The target is a TNT domain-containing protein from Eubacteriales, possibly a single domain of it.

Target sequence: MPAGTIIDRYGSQWGKYTSPAGVPYEQRALPYIENPNAYHKYEVLKPIDNVTISEIAPAFEQVGGGIQYELPNNIKKLKELDYIKEIK

Starting nanobody, numbered sequentially along the chain: QVQLVESGGGLVQAGGSLRLSCAASGFTVSSYSMWWYRQAPGKEREWVAAIDANGGDTWYADSVKGRFTISRDNAKNTVYLQMNSLKPEDTAVYYCNVELRGRGGYPGEYWGQGTQVTVSA

In silico complex, binder last:
């Protein structure tokens, strides 16, 4: 994942699952109601290796089809190592 | 069939200690970050502590730092929260949490039924 990539997630900094910034909520097929206070956006500051890229299957009465990035560590750890920073 | 079962809560006097357990099934606790939230009546849930996968790095909310310790026993597939020097403001239902790929490859956050901790003055 190259530096300058913008990713986001609905979830705490203890998770590792993200998407390209701006993927519509219904394409993420999350098991909970959309909560704006859980939304976080990050900028990649230096290249991240070992990212798994996948397409999200339909679930929870949502269409899915969004792109998912599974990061190699939780968000908190990646921020401490200066791989990402939170923006906005 | 991911399942988390919290236990070890109860009524304790201020200054006392409790150890909470989070027994996990359907996944291996050493492979994922796990964390504790707590929620008092009428309040939003509050993050308390986290432990990362395998490496065992730990994080604590400022309100519990130095009093609480999160740990993991991989042989028992269990995460613990040791709570010392308990205060009435620690009164809450405590939940352990994990995020992992659920059915269909989407991420899901899982937690158990919670365990009640009540700290009397």
């Amino acid at each position: 994942m190259p530096a300058g990539t913008i990713i986001d997630r609905y979830g705490s900094q203890w998770g590792k699952y993200t998407s390209p910034a701006g993927v519509p909520y219904e394409q993420r097929a999350l098991p909970y109601i959309e909560n704006p206070n859980a939304y976080h956006k990050y900028e990649v500051l230096k290249p991240i290796d070992n990212v798994t890229i996948s397409e999200i299957a339909p679930a929870f009465e949502q269409v899915g089809g969004g792109i998912q990035y599974e990061l190699p560590n939780n968000i908190k750890k990646l921020k401490e190592l200066d791989y990402i920073k939170e923006i906005k | 069939q991911v399942q988390l079962v919290e236990s070890g809560g109860g009524l304790v006097q201020a200054g006392g200690s409790l150890r909470l357990s989070c027994a996990a099934s359907g996944f291996t606790v050493s492979s994922y970050s796990m964390w504790w939230y707590r929620q008092a009546p009428g309040k939003e849930r509050e993050w308390v502590a986290a432990i990362d996968a395998n490496g065992g790095d730990t994080w604590y909310a400022d309100s519990v730092k130095g009093r609480f310790t999160i740990s993991r026993d991989n042989a028992k597939n269990t995460v613990y929260l040791q709570m010392n020097s308990l205060k009435p403001e620690d009164t809450a239902v405590y939940y352990c949490n994990v995020e992992l790929r659920g059915r269909g490859g989407y991420p899901g956050e899982y937690w158990g039924q919670g365990t009640q901790v009540t700290v009397s003055a």

All structures and effects on binding described here are computed predictions, not measurements.

The first mutant changes the starting nanobody from W to Y at position 59 and from E to Q at position 99, and predicted affinity falls sharply. In the starting design, W59 of CDR2 lies against target W14, K76, K77 and E80 and hydrogen-bonds to E80, while E99 of CDR3 forms a salt bridge with target R9. Tyrosine offers a smaller ring and glutamine has no charge, so either could be responsible. The mutant has no reliable pose, and the starting design remains the template.

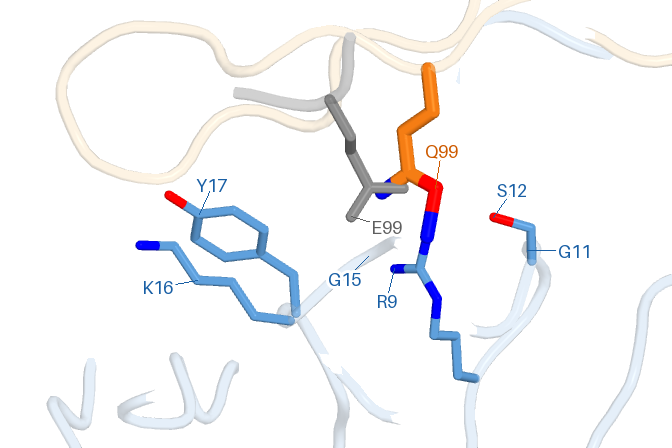
E to Q at position 99 near target R9, K16 and Y17, with the old side chain gray, the new one orange and target residues blue. These views use one predicted model apiece and draw its polar contacts as dashes; the text counts only contacts that most of the models share.

Replacing L with P at position 100 and Y with R at position 106, both in CDR3, is strongly disfavored by the calculation. L100 only grazes target Y17, whereas Y106 rests on target A59 and F60. Proline may distort the loop, and arginine may suit that nonpolar patch poorly, but the placement of the mutant is too uncertain to tell.

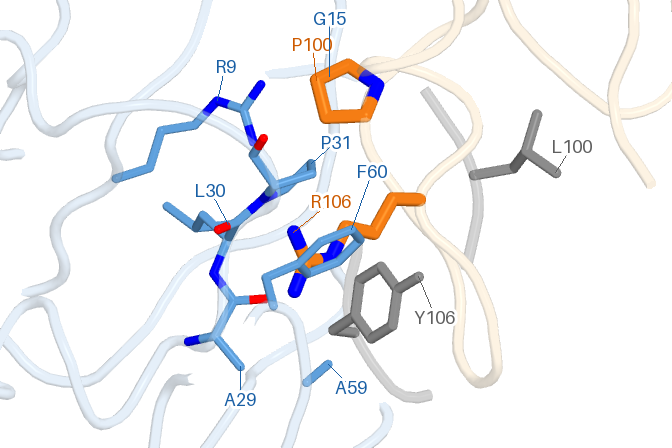
L to P at position 100 and Y to R at position 106, overlaid on the earlier pose, with target R9, A59 and F60.

Predicted affinity also falls steeply with S to E at position 33 and P to L at position 107. In the template, S33 of CDR1 hydrogen-bonds to target N74, and P107 of CDR3 sits against target Y17 and L30. The replacements add bulk and charge at the first site and remove a backbone constraint at the second. No dependable complex emerges to separate these effects.

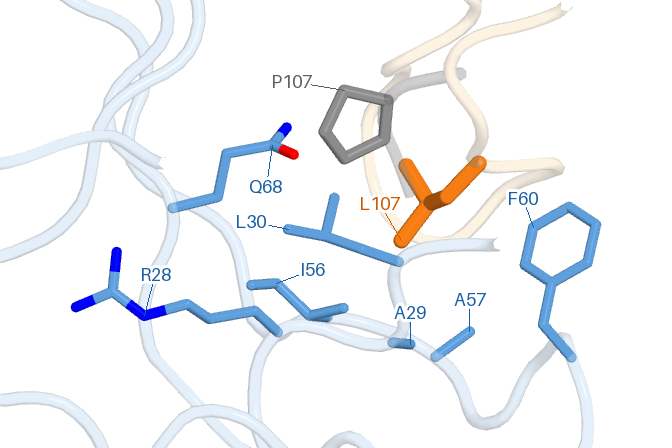
P to L at position 107, with target A29, L30 and I56.

With W to I at position 35 and Y to N at position 106, predicted affinity rises. The smaller I35 in CDR1 maintains the contact with target W14, so a large ring appears unnecessary there. N106 gives up the packing on target A59 and F60 and hydrogen-bonds to the backbone of target A29, a role that suits its amide. Although binder E99 loses its bond to the target K16 backbone, the pair is a net gain and enters the template.

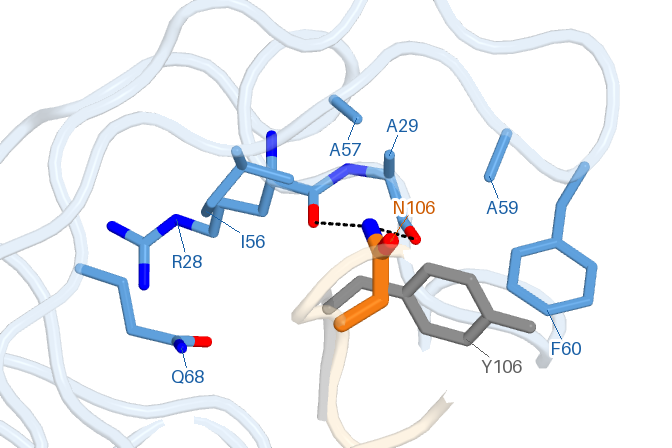
Y to N at position 106, with target A29, A59 and F60.

The calculation strongly disfavors W to R at position 59 combined with R to E at position 101, and gives no reliable pose. Template R101, in CDR3, forms a salt bridge with target E70, hydrogen-bonds to target S54, and both packs on target Y17 and bonds to it through its own backbone. Glutamate would face the like charge of E70, while arginine at 59 would approach target K76 and K77. Repulsion is plausible at both sites.

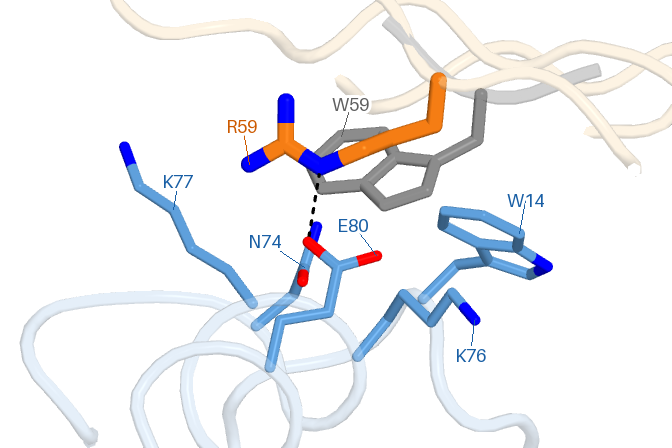
W to R at position 59, with target W14, K76, K77 and E80.

S to Q at position 33 with R to F at position 101 produces a large fall in predicted affinity. Q33 retains the hydrogen bond to target N74 and also reaches target W14. F101 still lies against target Y17 but makes none of the arginine's polar contacts, and binder E99, N106 and P107 also lose contacts. The pattern suggests that an aromatic ring cannot stand in for the charged group at 101.

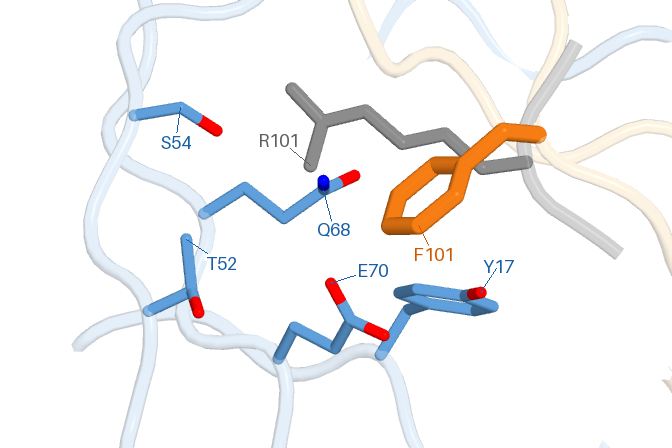
R to F at position 101, with target Y17, S54 and E70.

A mutant carrying D to L at position 52 and R to Y at position 101 is heavily disfavored by the calculation. Template D52, in CDR2, pairs with K77 on a target helix. Neither new side chain is charged, so the salt bridges to target K77 and E70 both become impossible. This may explain why no convincing pose is found.

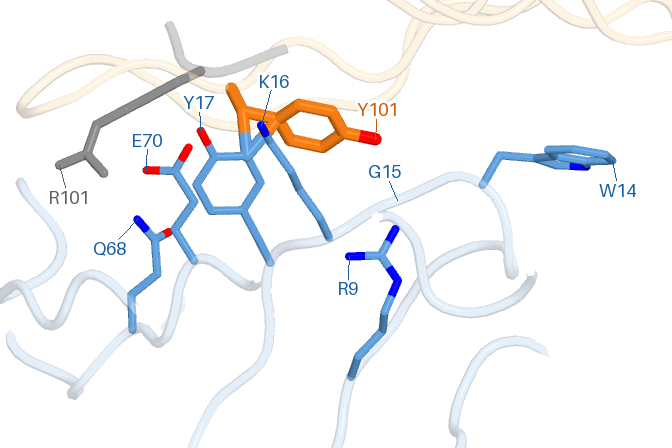
R to Y at position 101, with target Y17, Q68 and E70.

D to S at position 57 together with G to L at position 102 is favored by the calculation. In CDR2, the salt bridge from D57 to target K77 becomes a hydrogen bond from S57, while binder D52 still supplies a countercharge. In CDR3, G102 has no steady contact, but L102 packs against target F60, and binder N106 now meets target I56. The added nonpolar contact is a likely source of the gain, although neither replacement is tested alone. Both are carried into the template.

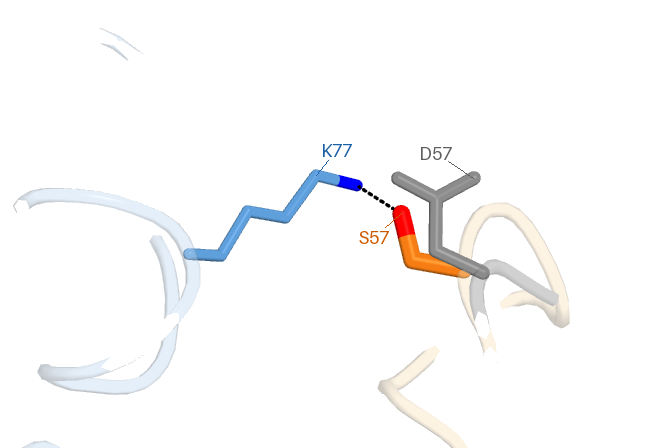
D to S at position 57, with target K77.

Predicted affinity falls markedly for D to A at position 52 with R to F at position 101. A52 loses the salt bridge to target K77 and merely brushes target N73 and N74, while F101 keeps only its packing on target Y17. Binder L102 also leaves target F60, and N106 loses contacts with target A29 and I56. These wider losses suggest that the charged residues help hold CDR3 against the target.

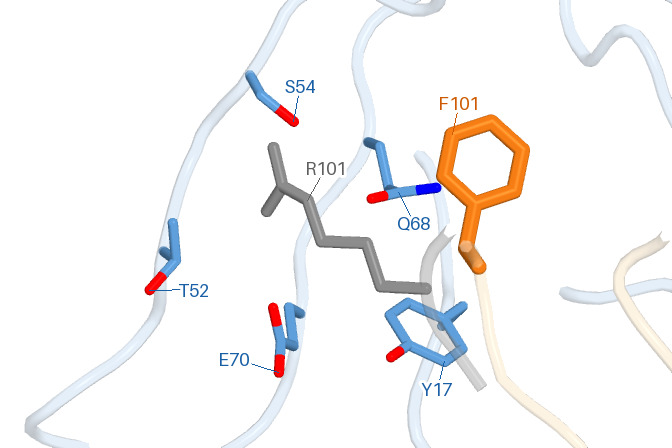
R to F at position 101, with target Y17, S54 and E70.

The replacements D to H at position 52 and G to A at position 104 cause a steep fall in predicted affinity and leave the binding pose unresolved. G104, in CDR3, only skims target I56 and A57. Histidine cannot provide the negative charge that D52 presents to target K77, which is a likely cause, though the alanine may contribute.

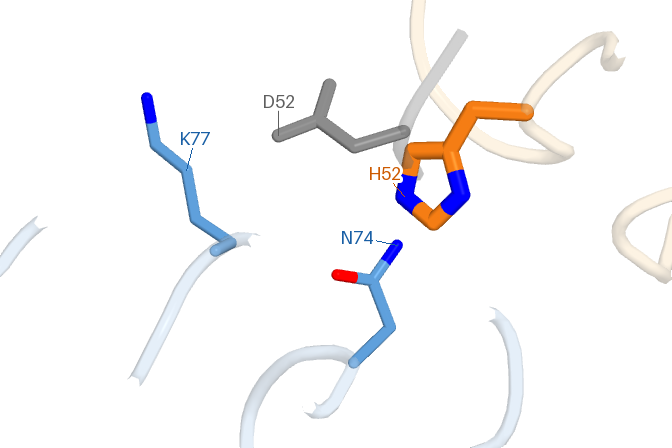
D to H at position 52, with target N74 and K77.

Two CDR1 replacements, S to H at position 33 and I to M at position 35, are strongly disfavored by the calculation. The template residues contact target N74 and W14, respectively. A ring at 33 or a longer chain at 35 may fit poorly against this target surface, but without a trustworthy pose the cause stays open.

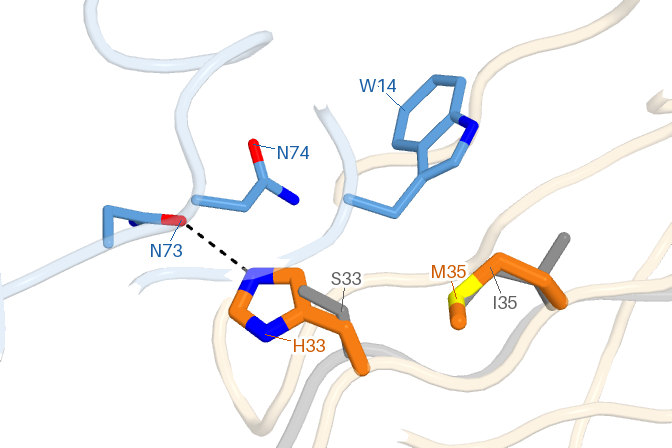
S to H at position 33 and I to M at position 35, with target W14, N73 and N74.

For L to I at position 102 with E to R at position 109, predicted affinity falls. I102 preserves the packing on target F60. R109, in CDR3, keeps the contact with target Y32 and adds hydrogen bonds to it and to the target Y10 backbone, but brings a positive charge close to target R9. The D52 salt bridge, the R101 bond to target S54 and the N106 contact with target I56 disappear. Repulsion and these losses may outweigh the new bonds.

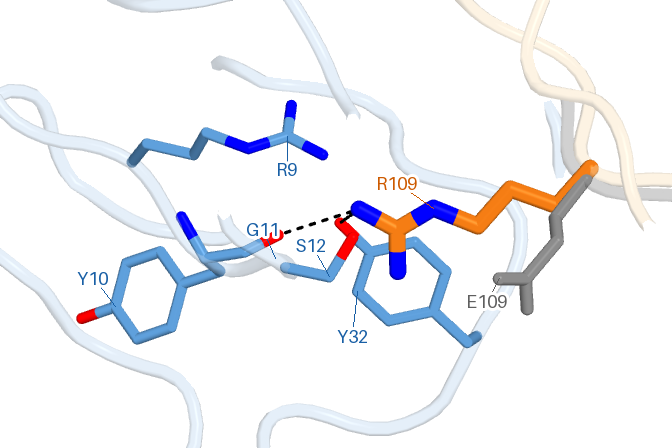
E to R at position 109, with target R9, Y10 and Y32.

The calculation disfavors S to L at position 31 paired with N to V at position 106. Position 31, in CDR1, makes only marginal contact with target K16 in either form. V106 packs on target A29, A59 and F60, and binder P107 gains contact with target Q68, but valine's side chain cannot hydrogen-bond to the A29 backbone. That bond may be worth more than the extra packing.

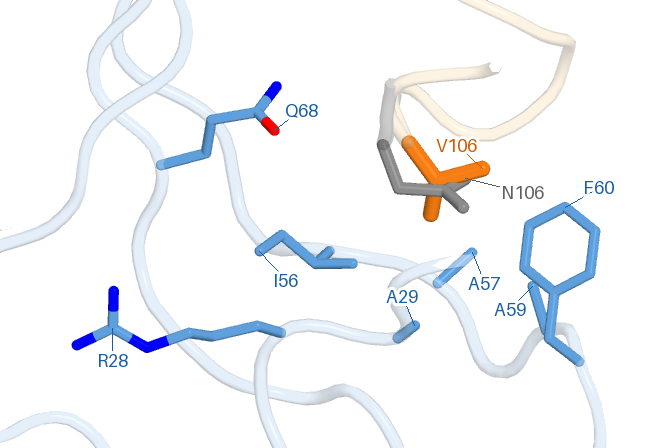
N to V at position 106, with target A29, A59 and F60.

A large fall in predicted affinity follows S to K at position 33 and L to F at position 100, with no well-defined pose. Lysine is much longer than the serine that bonds to target N74, and phenylalanine enlarges a residue that scarcely reaches target Y17. Every larger residue tried at 33 accompanies a heavy loss, which hints at a preference for serine, although each comes with a second replacement.

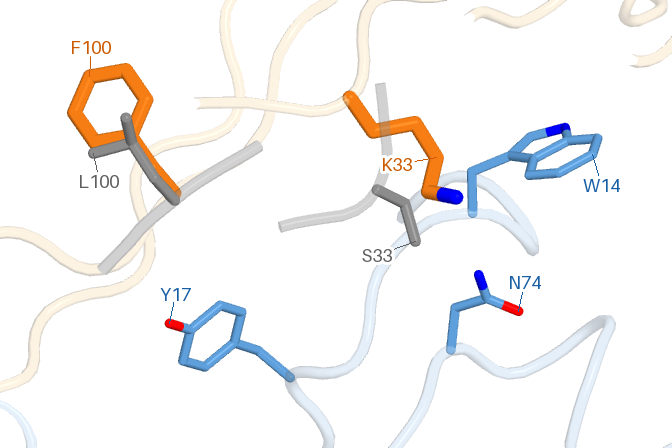
S to K at position 33 and L to F at position 100, with target W14, Y17 and N74.

Predicted affinity falls with S to P at position 57 and N to F at position 106. P57 cannot hydrogen-bond to target K77 as serine does. F106 spreads over target I56, A57, A59 and F60 but forfeits the bond to A29, and binder R101 loses its contacts with target Y17 and S54. Broader nonpolar contact again appears not to compensate for lost polar interactions.

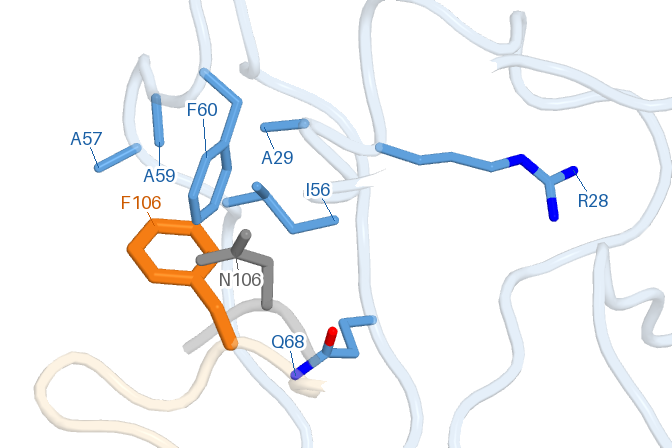
N to F at position 106, with target I56, A57, A59 and F60.

G to R at position 104 with P to I at position 107 makes predicted affinity rise. Where glycine is barely in contact, R104 packs on target A57 and forms a backbone-to-backbone hydrogen bond with it. I107 keeps target Y17 and L30 and extends to P31. Binder N106 moves its bond from target A29 to the A57 backbone and leaves I56, while R101 loses target S54. A closer fit of CDR3 to these target loops probably accounts for the net gain, and the mutant becomes the template.

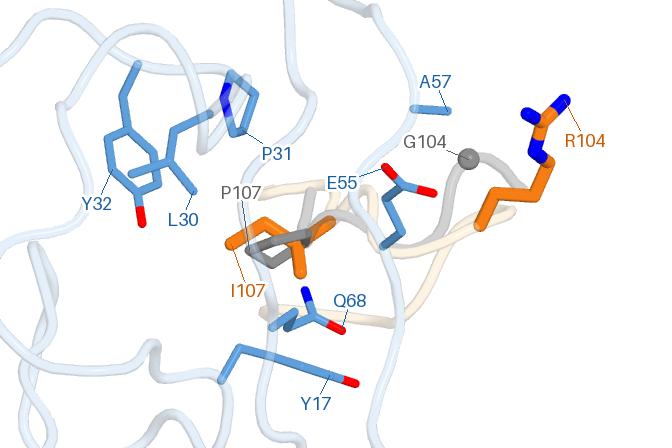
G to R at position 104 and P to I at position 107, with target Y17, L30, P31 and A57.

Predicted affinity is essentially unchanged by L to I at position 102 with G to Q at position 108. I102 packs on target F60 as leucine does. Q108, in CDR3, turns a glancing contact with target P31 into packing, but binder I107 loses that same residue. The exchange appears to cancel out, and the template is retained.

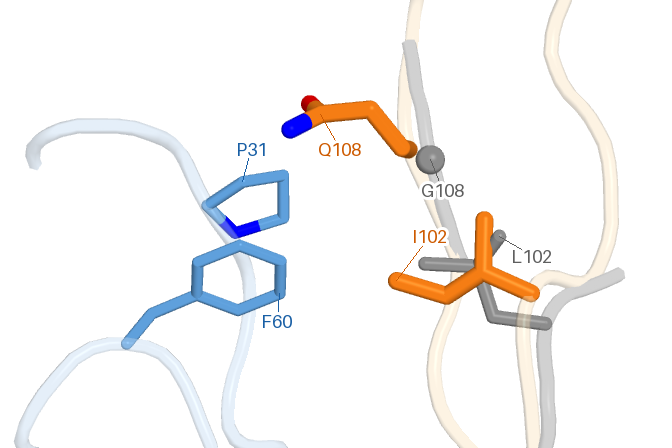
G to Q at position 108 and L to I at position 102, with target P31 and F60.

The best design therefore carries I35, S57, L102, R104, N106 and I107. Its modelled interface is confident, and its predicted affinity is far above that of the starting nanobody.

Final sequence: QVQLVESGGGLVQAGGSLRLSCAASGFTVSSYSMIWYRQAPGKEREWVAAIDANGGSTWYADSVKGRFTISRDNAKNTVYLQMNSLKPEDTAVYYCNVELRLRRGNIGEYWGQGTQVTVSA

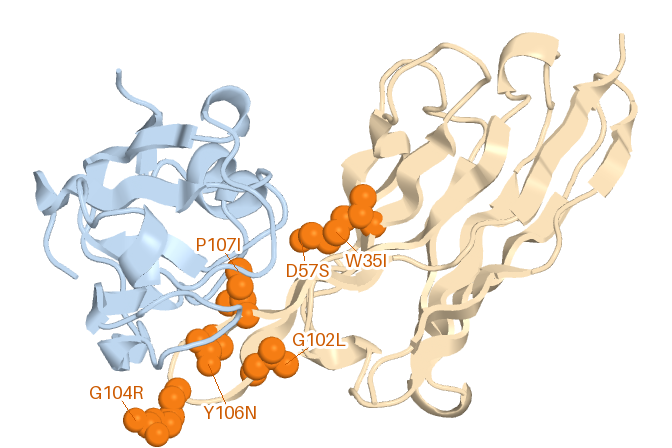
The final complex, with the target pale blue, the binder pale orange and side chains that differ from the start as orange spheres.

Because replacements come in pairs, preferences at single positions remain inferences. The predictions favor a binder that matches the target's charges, with D52 facing K77, E99 facing R9 and R101 facing E70. Target W14 is covered by binder I35, W47, A50 and W59, and W59 also bonds to target E80. Small polar residues suit positions 33 and 57, opposite target N74 and K77. In CDR3, the calculation favors leucine or isoleucine at 102 against target F60, arginine at 104 against target A57, asparagine at 106 bonding to the target backbone, and isoleucine at 107 against target Y17, L30 and P31. It argues against removing the charges at 52, 99 or 101, replacing W59, enlarging S33, making 106 nonpolar, or placing a positive charge at 109 near target R9.